User: The target is a ribonuclease P protein component from Salibacterium: MKKAYRIKKNHEFSRIFEKGRSSANRQFVIYVMDNSRNDYYRTGLTVSRKMGNAVTRNRIKRLLREVLRDIDSQIEVGRDYIIIARKPVADMDYAQIKKSLKHVMNVAGVLRKRDNHK

The starting design is a 69-residue minibinder: EKEVLYENGKLRIKKAEDGSYRFFVTDKNGKTQEVALGEKVQFGNELWKVEPLADFPPSLYHKTLSFVQ

A model of the two together, with the target as the first chain:
Amino acid sequence: MKKAYRIKKNHEFSRIFEKGRSSANRQFVIYVMDNSRNDYYRTGLTVSRKMGNAVTRNRIKRLLREVLRDIDSQIEVGRDYIIIARKPVADMDYAQIKKSLKHVMNVAGVLRKRDNHK
Amino acid sequence: EKEVLYENGKLRIKKAEDGSYRFFVTDKNGKTQEVALGEKVQFGNELWKVEPLADFPPSLYHKTLSFVQ
């Protein structure tokens, strides 16, 4: 994932928290805000301090970025996403994180079909 | 008022006139019940409770359902 497609500014996070719609499962909370002017999506990642020390939190952020790269073609564009990793994520491996992140994104209705009919 | 969508229903969070927050859980059959912060509630086939997202300010209404072991 390119750095330019990350949400980093506090006021952007606040706007998405205020105006976006949220969905959740046991491991993640996701906020979705429409940004239909763009043909790409942006992501902000937040990992709870309760999950562990900085090493643990950075590992989880890295895994989340790899999962997002893996499923990139399935993610709806024209949206801003904030993904909040909850405490149980600290004990999960890549496959478990991928399954749960896809699940919460499906709850949010932001996964495309796998069909290649462009 | 905020809404959090789950696979088995939704959580709604309303700010009352006195500044307190009220929480309402609606299952997939449309049945709604008011729940207190930390109160255990049957949600689908599992027991859940409403709790704050500890790393976020309360003014952003970031309460969520958490799975109760």

How does it sit?

Expert: Its first strand pairs with the target's strand at Ser22 to Ala24. Binder loop residues Leu53, Asp55 and Phe56 reach target Val29, Ser48 and Phe17, respectively, while later strands meet target Arg26 and Arg86. All structures and outcomes here are computed, with each effect judged by comparing predicted interfaces rather than by measurement.

User: What does tyrosine 6 to tryptophan do?

Expert: Predicted binding is weaker. Binder Tyr6, in the loop after the first strand, rests against target Ala24. With tryptophan the binder cannot be placed reliably, perhaps because the double ring is too bulky.

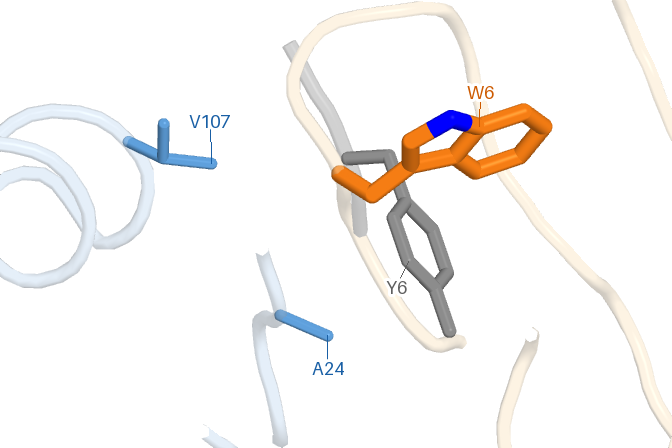
Tyrosine 6 to tryptophan near target Ala24 and Val107, with the old side chain gray, the new one orange and target residues blue. Here and below, any dashes link polar atoms that lie close in one sampled model; only those that persist from model to model count as bonds in the text.

User: And valine 4 to alanine?

Expert: This mutant is predicted to bind far more weakly, and its position is uncertain. Binder Val4 lies against target Ser23. Alanine covers less surface and favors strands less, which may loosen the pairing.

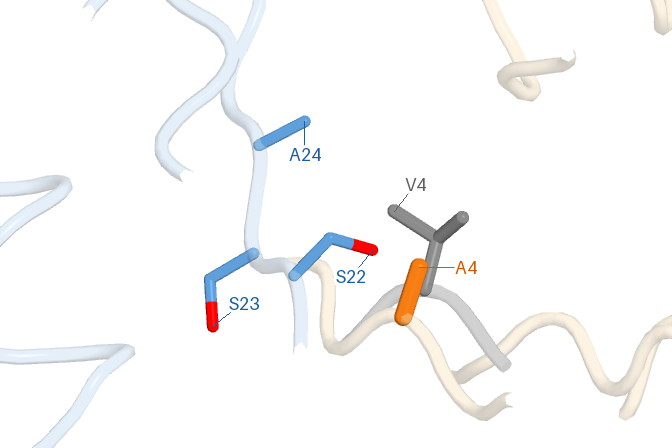
Valine 4 to alanine beside target Ser22, Ser23 and Ala24.

User: What about glutamate 3 to histidine with valine 4 to asparagine?

Expert: The modelled interface deteriorates sharply, leaving no dependable arrangement. Binder Glu3 had a backbone hydrogen bond to target Ser22. Losing the neighboring valine again is a plausible cause, but the mutations are not separated.

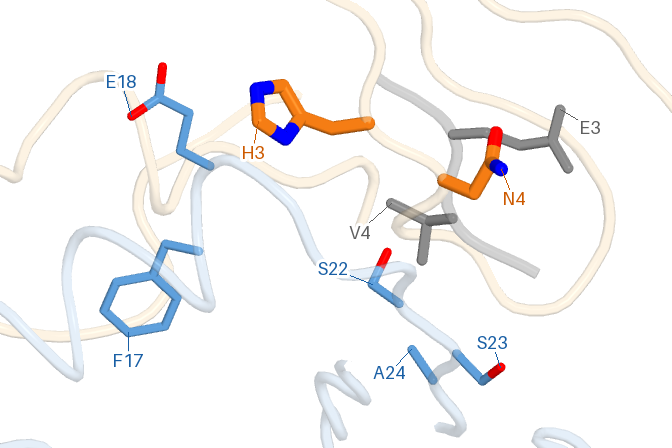
Glutamate 3 to histidine and valine 4 to asparagine near target Phe17, Glu18 and Ser22 to Ala24.

User: Serine 66 to tyrosine?

Expert: Predicted binding is about the same, so Ser66 stays. This strand position trades a hydrogen bond with target Arg86 for ring contact with target Val29. Binder Lys63 gains contacts while Phe56 and His62 lose some, perhaps evening things out.

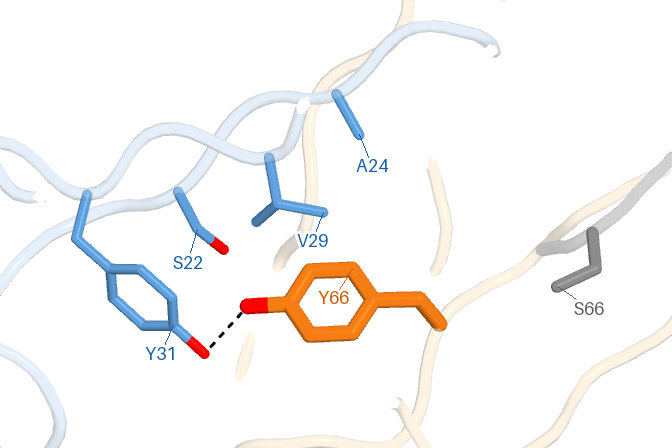
Serine 66 to tyrosine near target Val29 and Tyr31, with the old binder laid onto the new pose.

User: Glutamate 3 to proline with leucine 53 to asparagine?

Expert: The pair is predicted to be very damaging, with no reliable placement. Proline could disrupt the binder's first strand, while polar asparagine replaces a leucine that covered hydrophobic target Val29. Either could be responsible.

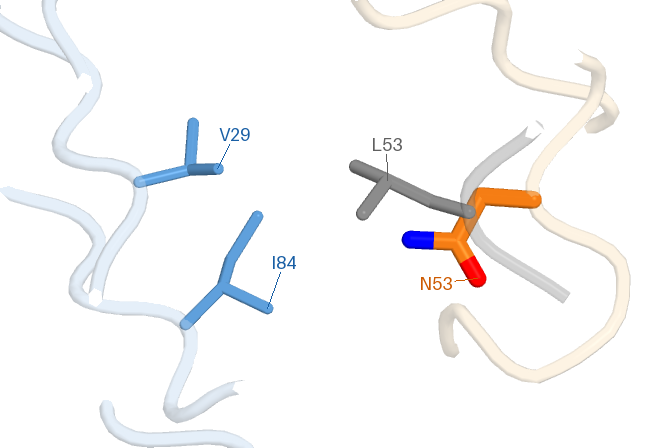
Leucine 53 to asparagine near target Val29 and Ile84.

User: How about phenylalanine 56 to asparagine with threonine 64 to valine?

Expert: The modelled interface improves, and this becomes the best design so far. The contacts don't explain why: binder Asn56 gives up the ring's contacts with target Phe17, Thr46 and Ile84, and Val64, like the threonine, only grazes target Val29 and Arg86. Valine may suit its strand, but neither mutation is tested alone.

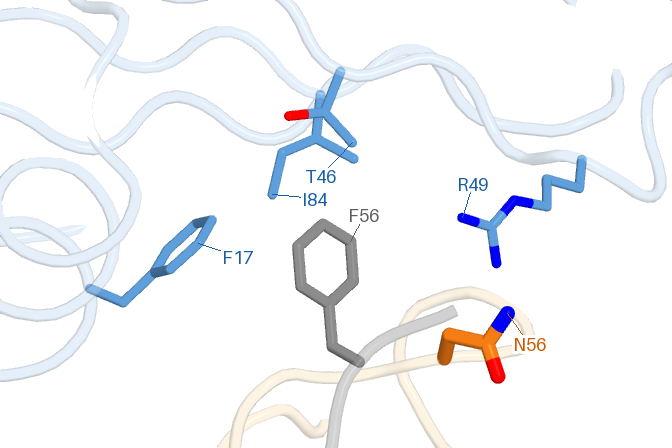
Phenylalanine 56 to asparagine near target Phe17, Thr46, Arg49 and Ile84.

User: Lysine 63 to tyrosine?

Expert: The mutant is predicted to bind more tightly, so Tyr63 is carried forward. Neither side chain at this strand position holds a steady target contact, but binder Asp55 recovers a hydrogen bond to the backbone of target Arg49, lost in the previous step. The effect may be indirect.

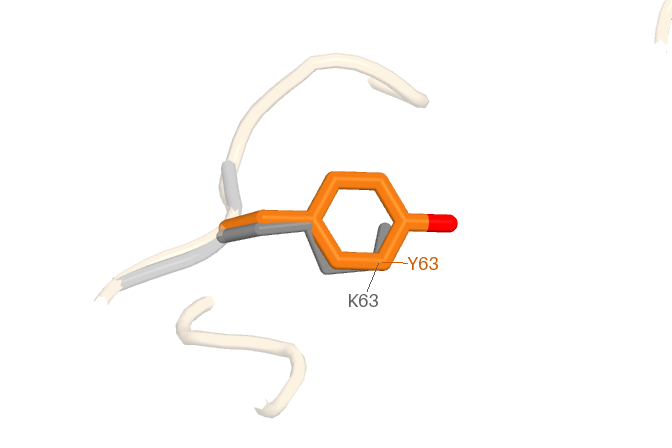
Lysine 63 to tyrosine, with no target residue close enough to draw.

User: Take leucine 5 to glutamate, glutamate 51 to histidine, leucine 65 to glutamate and phenylalanine 67 to histidine together.

Expert: Predicted binding is far weaker, and the arrangement is uncertain. Binder Leu5 touched target Ser23 and Val107, Phe67 lay against target Arg26, Leu65 bonded through its backbone to target Arg86, and Glu51 only brushed that arginine. Making hydrophobic strand residues polar probably hurts, though no single mutation can be blamed.

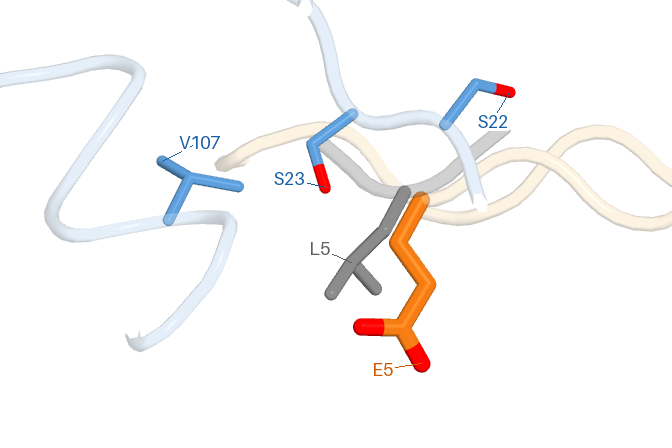
Leucine 5 to glutamate near target Ser22, Ser23 and Val107, with the mutant laid onto the earlier design's pose.

User: What about tyrosine 6 to phenylalanine, tyrosine 21 to phenylalanine, glutamate 39 to glutamine and asparagine 56 to phenylalanine?

Expert: The set is predicted to be advantageous and becomes the best design so far. Binder Phe6 still meets target Ala24, while binder positions 21 and 39 have no lasting target contact. The restored Phe56 reaches target Phe17 and Ile84, and binder Tyr61 now joins it on Phe17. That hydrophobic cluster may help, though the credit cannot be divided.

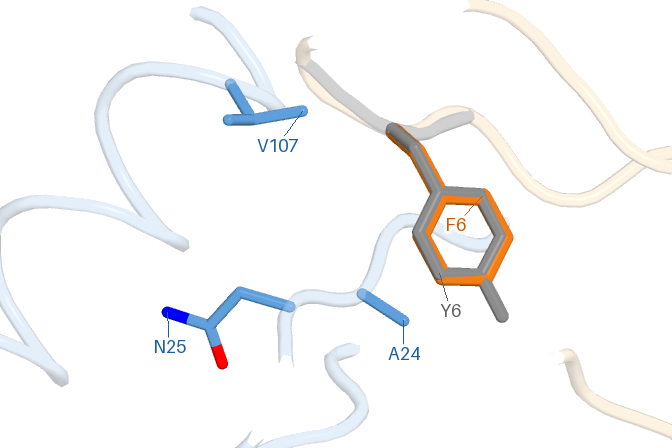
Tyrosine 6 to phenylalanine near target Ala24, Asn25 and Val107.

User: Asparagine 8 to glutamine?

Expert: Predicted binding is essentially unchanged, and the mutation is not kept. Neither amide in this binder loop engages the target steadily. Binder Lys2 loses a hydrogen bond to the backbone of target Gly20, at no apparent cost.

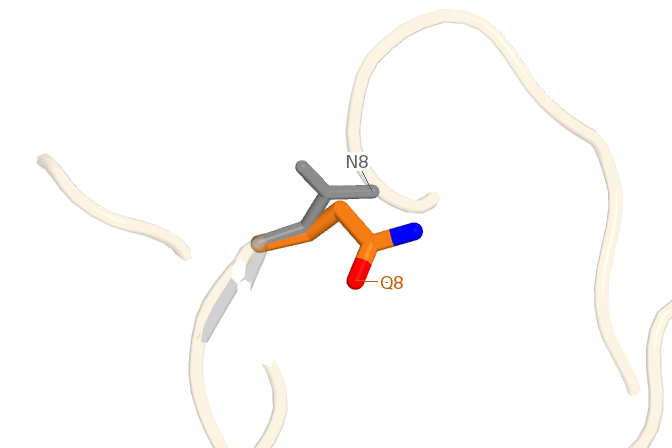
Asparagine 8 to glutamine, with no target residue near enough to show.

User: And leucine 5 to tyrosine, asparagine 8 to glutamine and serine 59 to threonine together?

Expert: Predicted binding is stronger, and all three enter the best design so far. Binder Tyr5 keeps the backbone pairing with target Ser22 and Ala24 and the contact with Ser23, but no longer touches Val107. Binder loop residues Gln8 and Thr59 make no stable target contact. Binder Leu53 adds target Tyr31, and Phe56 regains target Thr46. Since Gln8 alone was neutral, Tyr5 or Thr59 probably matters more.

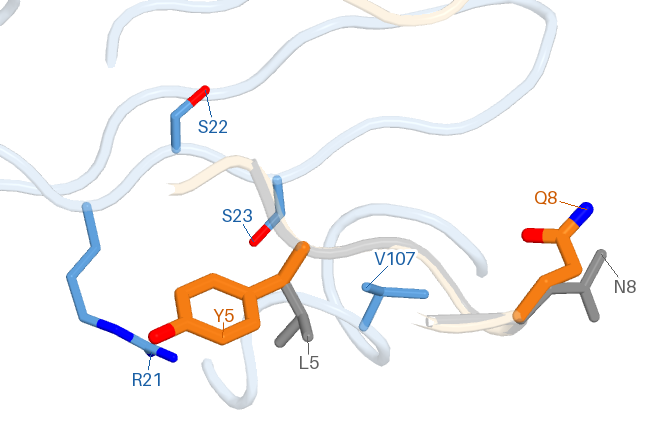
Leucine 5 to tyrosine and asparagine 8 to glutamine, with target Arg21, Ser22, Ser23 and Val107.

User: Phenylalanine 6 to serine with leucine 53 to tyrosine?

Expert: This mutant is predicted to bind much more weakly and has no trustworthy placement. Serine removes the ring that lay on target Ala24, while tyrosine may crowd the spot leucine filled at target Val29 and Tyr31. Their shares are unknown.

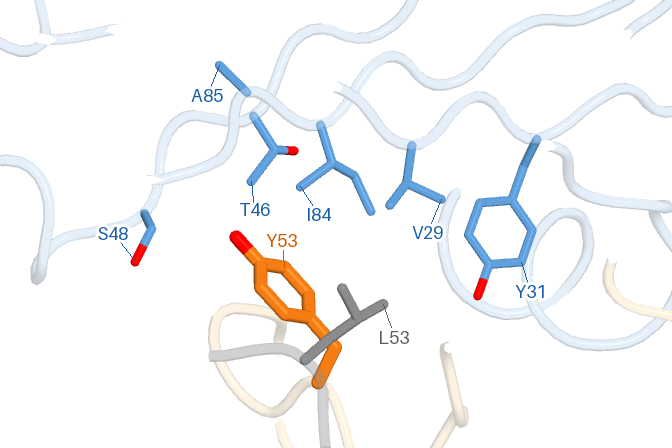
Leucine 53 to tyrosine among target Val29, Tyr31, Thr46 and Ile84.

User: Valine 4 to isoleucine with tyrosine 5 to glutamine?

Expert: The modelled interface deteriorates greatly. Both strand positions keep their contacts along target Ser22 to Ala24, and only binder Leu53's contact with target Tyr31 disappears, so the contacts hardly explain a loss this large.

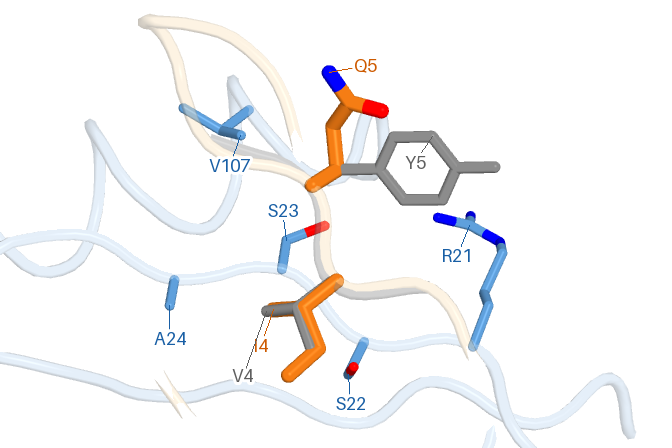
Valine 4 to isoleucine and tyrosine 5 to glutamine along target Arg21 to Ala24.

User: Alanine 54 to isoleucine with histidine 62 to glutamate?

Expert: Together they are predicted to be damaging. Binder Ile54 loses alanine's contact with target Lys50, and Glu62 exchanges contact with target Phe17 for a hydrogen bond to target Tyr31. Binder Asp55 also loses its bond to target Ser48, suggesting a disturbed loop.

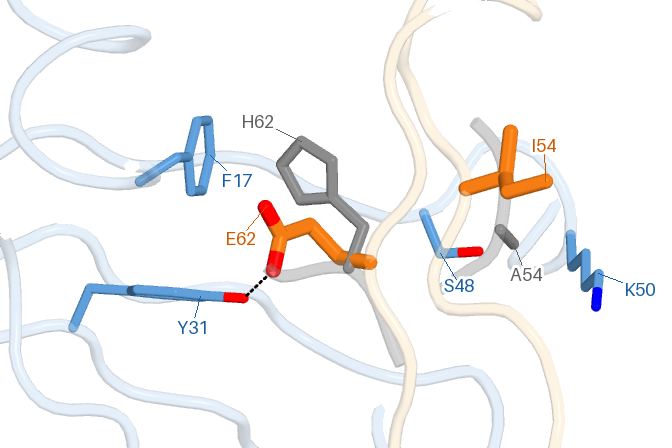
Alanine 54 to isoleucine and histidine 62 to glutamate near target Phe17, Tyr31, Ser48 and Lys50.

User: Phenylalanine 56 to alanine?

Expert: Predicted binding weakens. Alanine cannot reach target Phe17, Thr46 and Ile84, so the ring appears useful in this design. The earlier gain with asparagine here came in a different background, alongside Val64, which may have masked a cost.

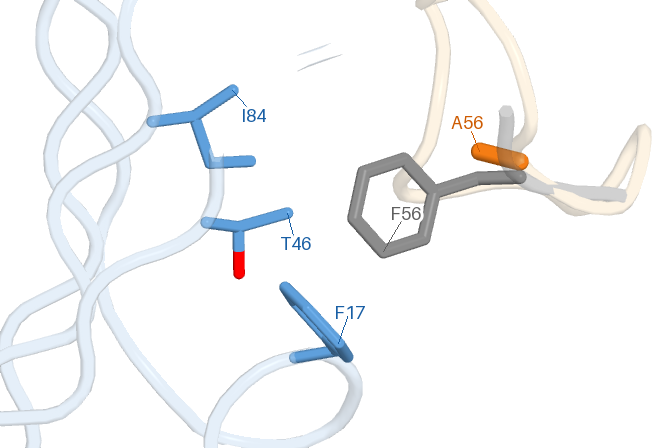
Phenylalanine 56 to alanine near target Phe17, Thr46 and Ile84.

User: Glutamate 7 to lysine?

Expert: The charge reversal is predicted to be tolerated, without a gain, so Glu7 stays. Lysine in this binder loop still leans on target His103 but drops the hydrogen bond, which therefore seems dispensable.

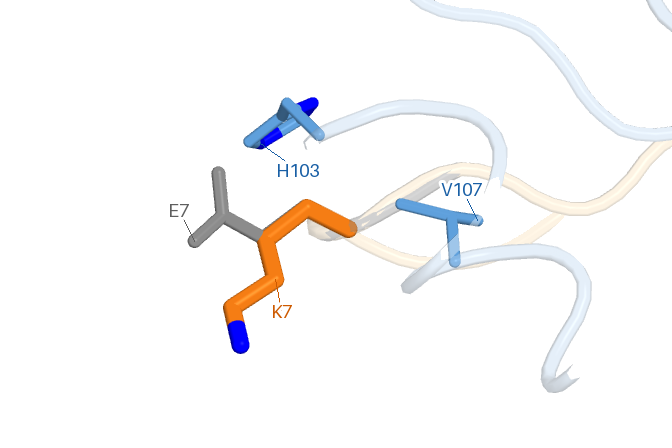
Glutamate 7 to lysine near target His103 and Val107.

User: Phenylalanine 6 to tyrosine?

Expert: The modelled interface holds level, and Phe6 stays. Either ring rests on target Ala24, so the hydroxyl seems unimportant. Binder Val64 picks up target Val29 without evident benefit.

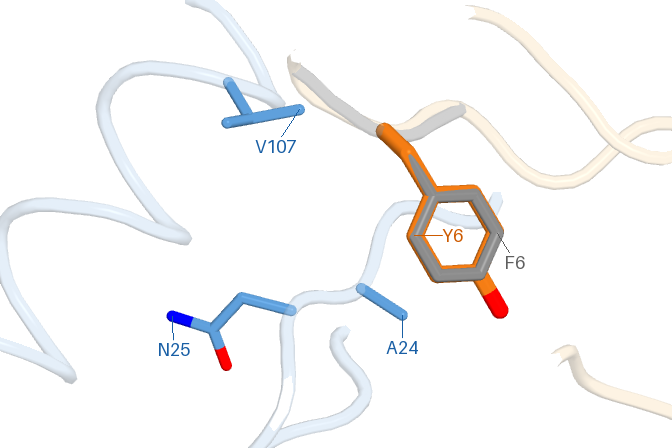
Phenylalanine 6 to tyrosine beside target Ala24, Asn25 and Val107.

User: Aspartate 55 to leucine?

Expert: The mutant is predicted to bind more weakly. Binder Asp55 hydrogen-bonds to target Ser48 and the backbone of Arg49, whereas leucine's nonpolar side chain only skims the area. Binder residues 53, 54 and 56 lose contacts too, so aspartate probably anchors the loop.

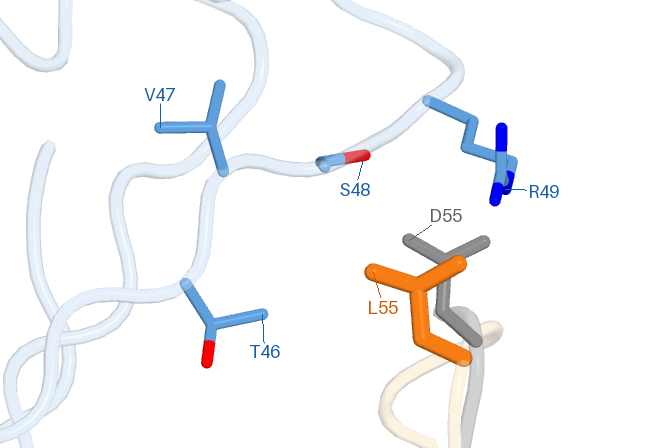
Aspartate 55 to leucine beside target Thr46, Val47, Ser48 and Arg49.

User: Glutamate 46 to serine?

Expert: Predicted binding stays much the same, and Glu46 is retained. Serine at this strand position gives up the salt bridge to target Arg26. Binder Trp48 and Phe67 still lie against that arginine, which may be enough.

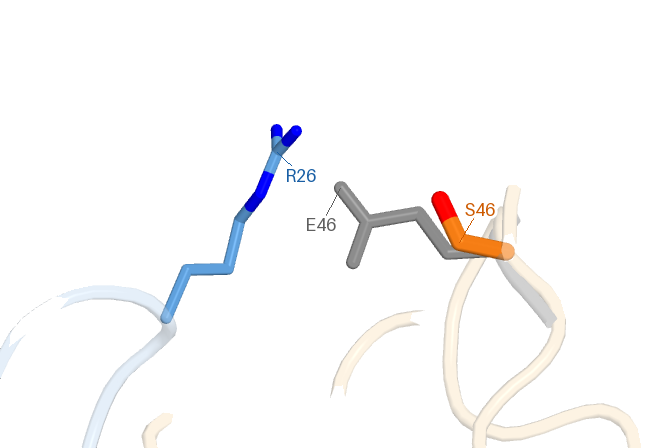
Glutamate 46 to serine near target Arg26.

User: Which design is best overall?

Expert: It is the mutant that brought in Tyr5, Gln8 and Thr59, which also carries Phe6, Phe21, Gln39, Tyr63 and Val64. Its modelled interface is confident, and it is predicted to bind far more tightly than the start: EKEVYFEQGKLRIKKAEDGSFRFFVTDKNGKTQEVALGQKVQFGNELWKVEPLADFPPTLYHYVLSFVQ

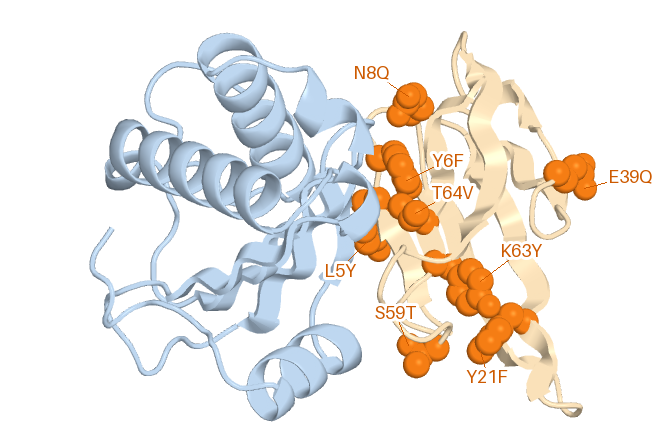
The final complex, with the target pale blue, the binder pale orange and side chains that differ from the start as orange spheres.

User: So what does this target want from a binder?

Expert: The predictions favor a strand paired with target Ser22 to Ala24, with valine at binder position 4, tyrosine or leucine at 5, and phenylalanine or tyrosine at 6. They also favor a loop that sets Leu53 on target Val29 and Tyr31, bonds Asp55 to target Ser48 and Arg49, and lays Phe56 on target Phe17, Thr46 and Ile84. Binder positions 7, 46 and 66 each accept a substitution that removes a polar bond.

They disfavor alanine at binder positions 4 or 56, tryptophan at 6 and leucine at 55. Polar replacements at 4 to 6, proline at 3, and changes at 53, 54 or 62 also look risky, though that evidence comes only from combined mutations.